# Fitting a nanobody to a putative UDP-binding protein

The target is a putative UDP-binding protein from bacteria, possibly just one domain of it. The site spans a helix, neighboring strands and the loops around them, and the binder is a 120-residue nanobody. All structures and binding effects here come from computation, not measurement.

Target sequence: MINATVPLVLGIAYKRDIDDVRESPSVLVMELLRNWGADISYSDPHVQTFPVMREHSFDLSSVPLSPETLAQQDAVLLLTDHTHFDYEMIAEHASLLIDTRGVYRRLGITLPTA

Starting nanobody: DVQLVESGGGLVQAGGSLGLSCAASGTSANFDTVGWYRQAPGKQREMVATSFSERFPFYADSAKGRFTISRDNAKNTVYLQMNSLKPEDTAVYYCNYLDLEGGHGLDEYWGQGTQVTVSS

Residues are numbered sequentially along each chain, not by an antibody scheme. Each trial mutates the working design, the best nanobody so far, and is compared with it.

## Trial 1: L100→E and G103→A

In CDR3, L100 rests on target V29, while G103 has no steady contact. Are L100→E and G103→A predicted to help binding, hinder it, or neither?

Result: A large hindrance. No reliable pose emerges. A charge beside greasy valine may be costly, but so may losing glycine's flexibility.

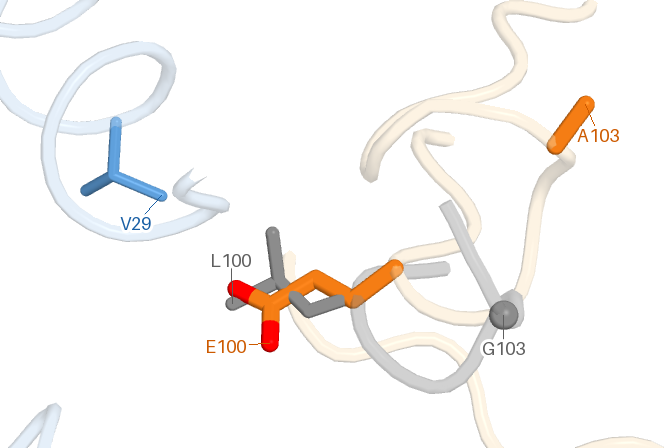
L100→E and G103→A near target V29, with old side chains gray, new ones orange and target residues blue. Dashes in these pictures mark polar contacts in a single prediction; the discussion ignores those that don't recur across predictions.

## Trial 2: F58→L

F58, in CDR2, lies against target T5, L33, W36 and A38. Will the modelled grip loosen after F58→L?

Result: Yes, it loosens, and the pose becomes uncertain. Leucine is still hydrophobic, but probably cannot cover this patch as a flat ring does.

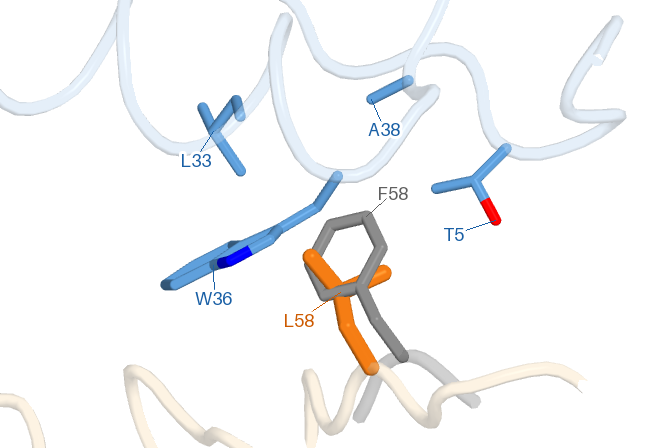
F58→L with target T5, L33, W36 and A38.

## Trial 3: T33→A and F52→P

T33 in CDR1 touches target W36, and F52 in CDR2 meets target V29, I98 and T100. What is the predicted effect of T33→A with F52→P on binding?

Result: Strongly negative. The nanobody finds no convincing placement. Both side chains shrink and proline constrains the backbone, so either mutation could be responsible.

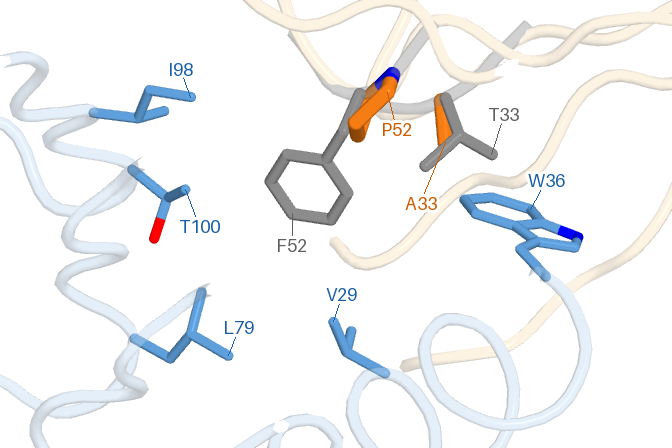
T33→A and F52→P, overlaid on the earlier pose, with target V29, W36, I98 and T100.

## Trial 4: E54→P

E54, in CDR2, has no lasting contact with the target. True or false: E54→P strengthens predicted binding.

Result: True, and the mutation joins the working design. Proline makes no steady contact either, and binder T33 leaves target W36. Contacts don't explain the gain; perhaps proline stiffens the loop in a useful shape.

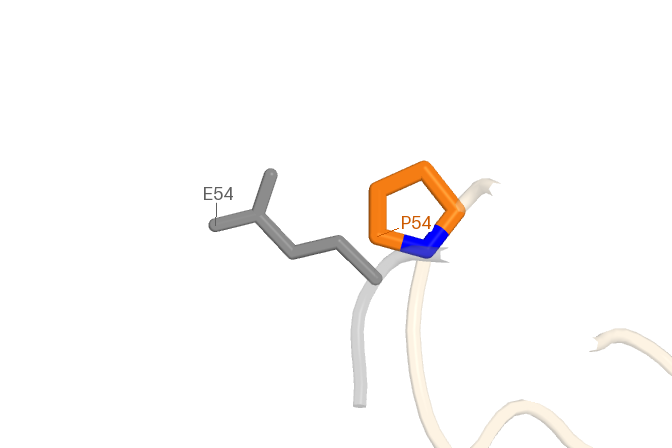
E54→P, with the old binder overlaid on the new pose and no target residue close enough to draw.

## Trial 5: F52→Y

Binder F52 now sits among target V29, L33, W36, L77 and I98. Is F52→Y a predicted help, a hindrance, or neither?

Result: A severe hindrance, leaving no dependable pose. Tyrosine adds only a hydroxyl, but this hydrophobic pocket probably lacks the room or a hydrogen-bond partner for it.

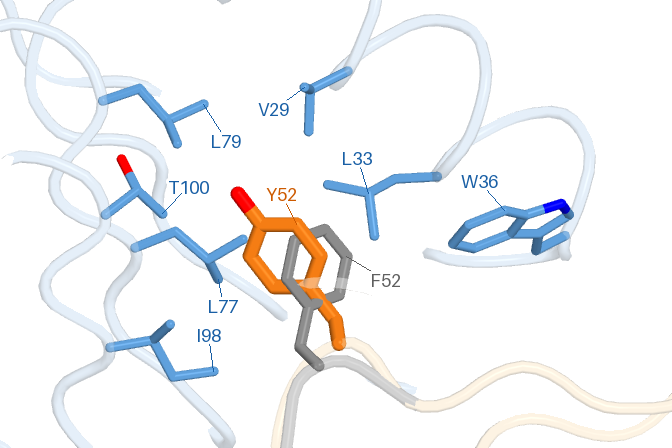
F52→Y, overlaid on the earlier pose, with target V29, L33, W36, L77 and I98.

## Trial 6: F58→Y

Binder F58 still covers target T5, L33, W36 and A38. Is the target expected to be held less tightly after F58→Y?

Result: Yes, much less tightly. Tyrosine hydrogen-bonds to the backbone of target A4 and keeps W36 and A38, but loses T5 and L33. Binder F52, R55 and F56 also shed contacts, suggesting that accommodating the hydroxyl disturbs the loop's packing.

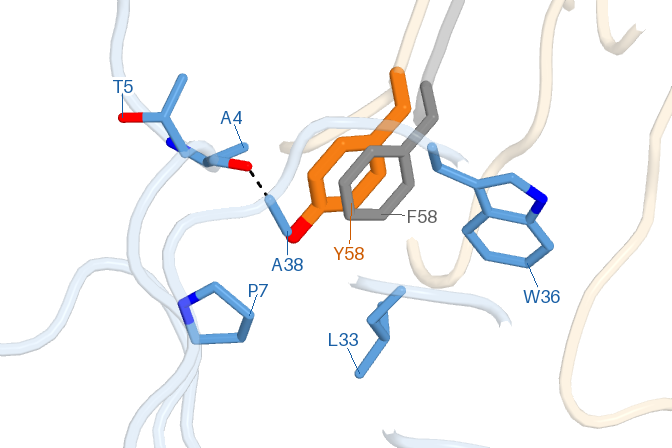
F58→Y with target A4, T5, L33, W36 and A38.

## Trial 7: R55→Y and F58→M

In CDR2, R55 hydrogen-bonds to the backbone of target S95 and leans on L96 and A114; F58 occupies the patch by target W36. How do R55→Y and F58→M affect computed binding?

Result: Very negatively, with no trustworthy pose. Losing arginine's hydrogen bond, the ring at 58, or both could explain it.

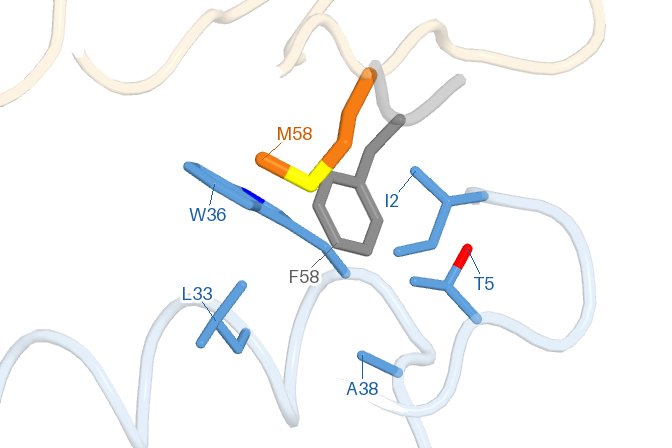
F58→M with target T5, L33, W36 and A38.

## Trial 8: S53→D

S53, in CDR2, only grazes target L96 and I98. True or false: S53→D tightens modelled binding.

Result: False; it weakens. Aspartate packs against target I98, but binder R55 loses its hydrogen bond to target S95. The acid may suit these hydrophobic surroundings poorly, or draw the arginine away.

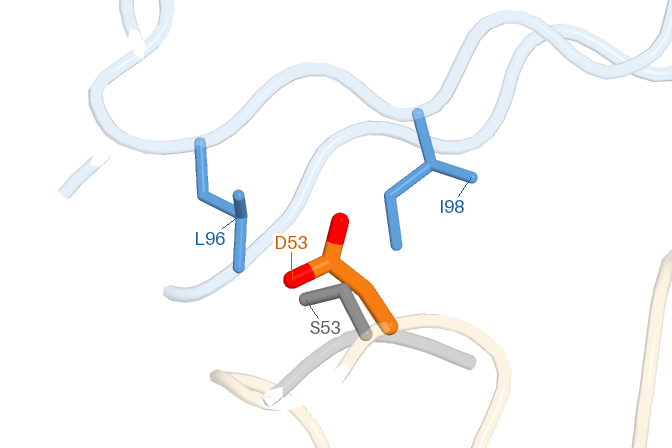
S53→D with target L96 and I98.

## Trial 9: T33→I

Binder T33 currently has no steady target contact. What's your verdict on T33→I for predicted binding: help, hindrance, or neither?

Result: A help, so it is carried forward. Isoleucine reaches target V29. It keeps threonine's branched shape while being longer and nonpolar, which likely suits this greasy helix face.

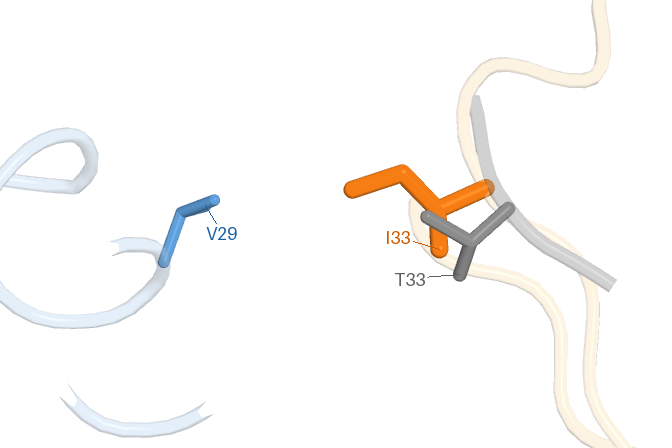
T33→I with target V29.

## Trial 10: F31→Y

F31, in CDR1, makes no consistent contact here. Will F31→Y weaken computed binding?

Result: No, it stays about level, and the mutation is not kept. Tyrosine meets target T100, G102 and R105, hydrogen-bonding to the last, while binder S53 and R55 gain hydrogen bonds to target A114. These may merely replace bonds to water.

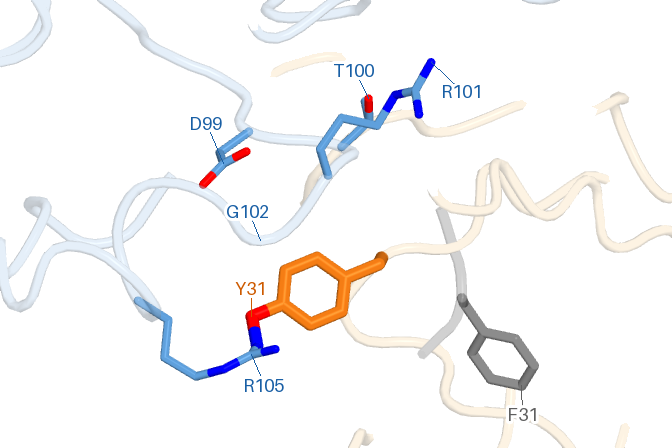
F31→Y, with the old binder overlaid on the new pose, near target T100, G102 and R105.

## Trial 11: N30→S

N30, also in CDR1, has no stable contact with the target. What is the predicted effect of N30→S on binding?

Result: Neutral. Serine finds no partner either, as might be expected for a small polar swap outside the interface. N30 stays.

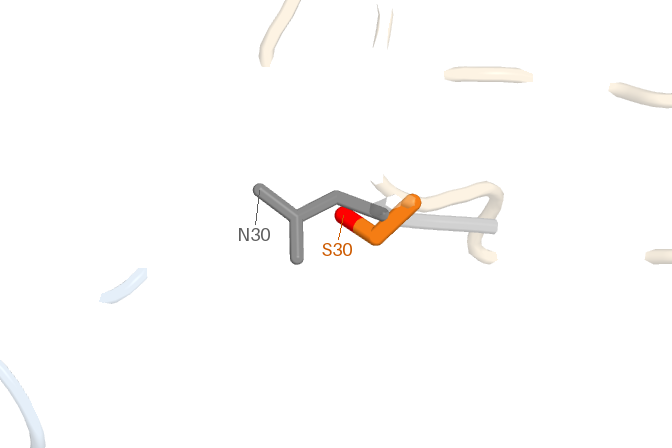
N30→S, with no target residue close enough to draw.

## Trial 12: F56→M

F56, in CDR2, nestles against target P7, A75, L77, L96 and I98. True or false: F56→M improves predicted binding.

Result: False; it is essentially unchanged, and F56 stays. Methionine trades target L96 for A4 and keeps the rest, so a flexible hydrophobe seems adequate. Elsewhere, binder I33 gains target W36 as F52 loses it, and binder E101 loses its salt bridge to target R105.

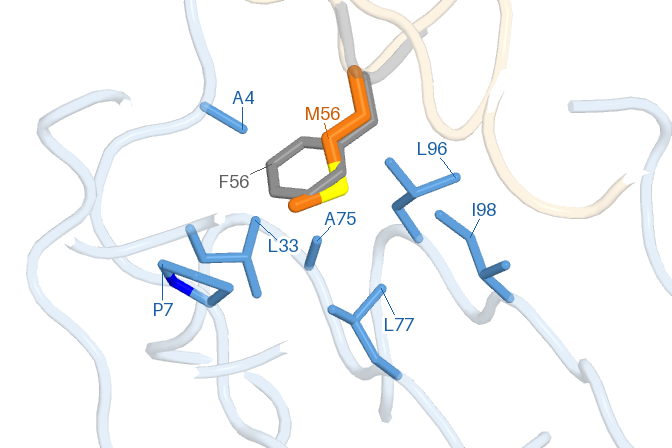
F56→M with target A4, P7, A75, L77, L96 and I98.

## Trial 13: H104→D

H104, in CDR3, has no regular target partner. Does H104→D help modelled binding, hinder it, or neither?

Result: Neither, really, so H104 remains. Aspartate just brushes target Y14 and P25, and binder F52 slips off target I98. The position is probably too peripheral to matter much.

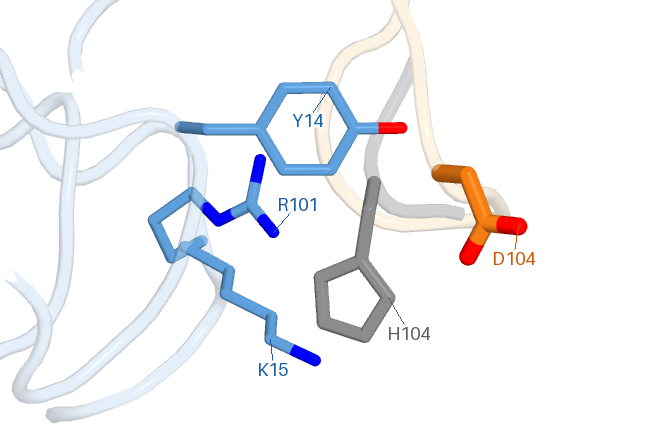
H104→D with target Y14, K15 and R101.

## Trial 14: F52→W and R55→F

Binder F52 fills the pocket between target V29 and I98, while binder R55 engages target S95, L96 and A114. Do F52→W and R55→F loosen the predicted hold?

Result: Yes, and the pose shifts. Tryptophan keeps the pocket contacts except target I98. Phenylalanine loses the S95 hydrogen bond and spreads onto target I2, A4 and W36, among others, while binder M47 and F56 give up packing. The new bulk may displace a better fit, though neither mutation can be singled out.

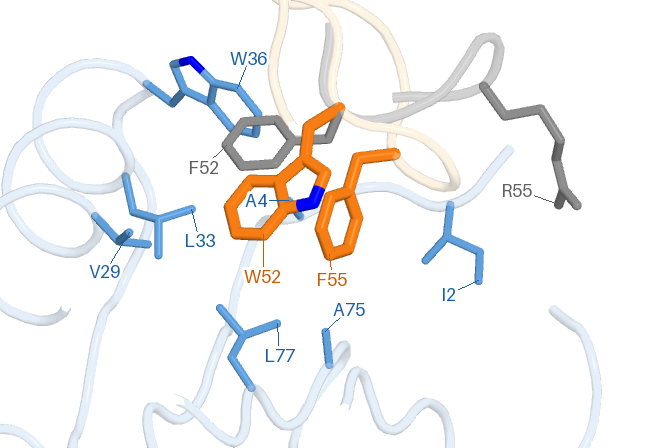
F52→W and R55→F, with the old binder overlaid on the new pose, near target I2, A4, V29, W36 and L77.

## Trial 15: F58→K and G105→A

Binder F58 contacts target L33, W36 and A38, and G105 in CDR3 skims target P25. What do F58→K and G105→A do to computed binding?

Result: They hurt it badly, and no credible pose remains. Lysine on a hydrophobic patch is the likelier cause, given the other F58 replacements, but alanine may contribute.

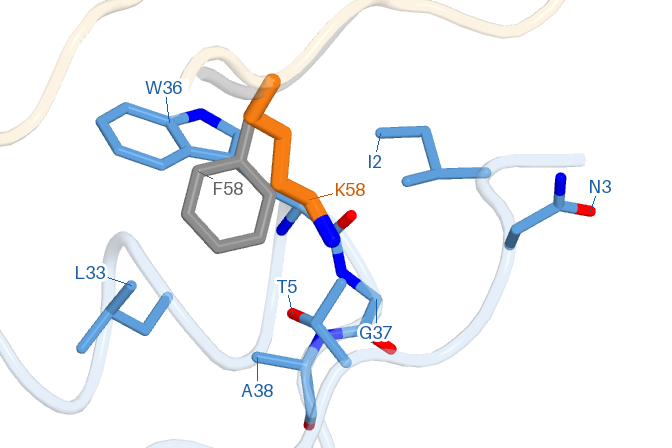
F58→K, overlaid on the earlier pose, with target T5, L33, W36 and A38.

## Trial 16: L100→F and G105→E

Binder L100 touches target V29 and T100, and its backbone hydrogen-bonds to target R101; binder G105 lightly meets target P25. True or false: L100→F with G105→E strengthens predicted binding.

Result: True, and both are kept. Phenylalanine settles on target L79 and T100, while glutamate makes no steady contact. Binder S53 and R55 gain hydrogen bonds to the backbone of target A114, though F52 loses target I98 and binder E101 loses its salt bridge. The ring may fill this spot better, but the pair shares the credit.

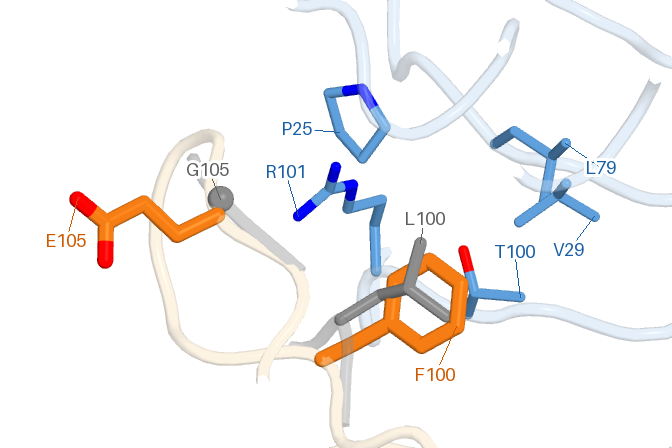
L100→F and G105→E with target P25, V29, L79, T100 and R101.

## The best design

The best design carries T33→I, E54→P, L100→F and G105→E. It is predicted to bind far better than the starting nanobody, with a confidently modelled interface.

Final nanobody: DVQLVESGGGLVQAGGSLGLSCAASGTSANFDIVGWYRQAPGKQREMVATSFSPRFPFYADSAKGRFTISRDNAKNTVYLQMNSLKPEDTAVYYCNYLDFEGGHELDEYWGQGTQVTVSS

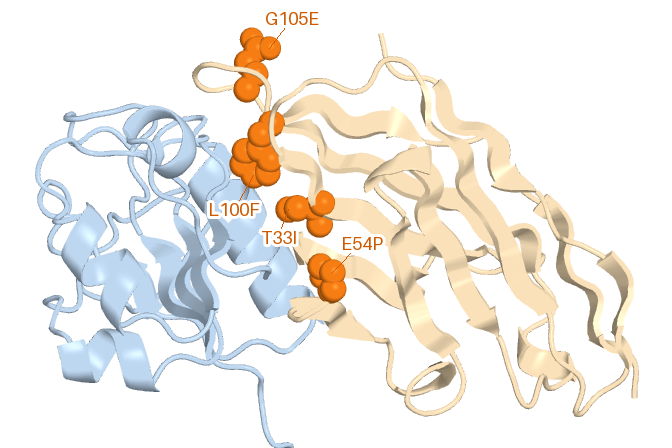
The final complex, with the target pale blue, the binder pale orange and mutated side chains as orange spheres.

## What this target wants

The predictions favor a hydrophobic interface led by CDR2. Phenylalanine is preferred at binder 52, between the target's helix and strands, and at 58, beside target W36, where framework M47 also packs. Position 56 accepts phenylalanine or methionine against the strands.

Around that core, they favor isoleucine at 33 against target V29, serine at 53, proline at 54, and arginine at 55 reaching the target's backbone. In CDR3, they favor phenylalanine at 100 with glutamate at 105, tested only together. Binder positions 30, 31 and 104 tolerate the swaps tried.

They disfavor tyrosine at 52 or 58, leucine at 58 and aspartate at 53, and, less certainly, charges at 58 or 100. An extra hydrogen bond is not worth disturbing the hydrophobic fit.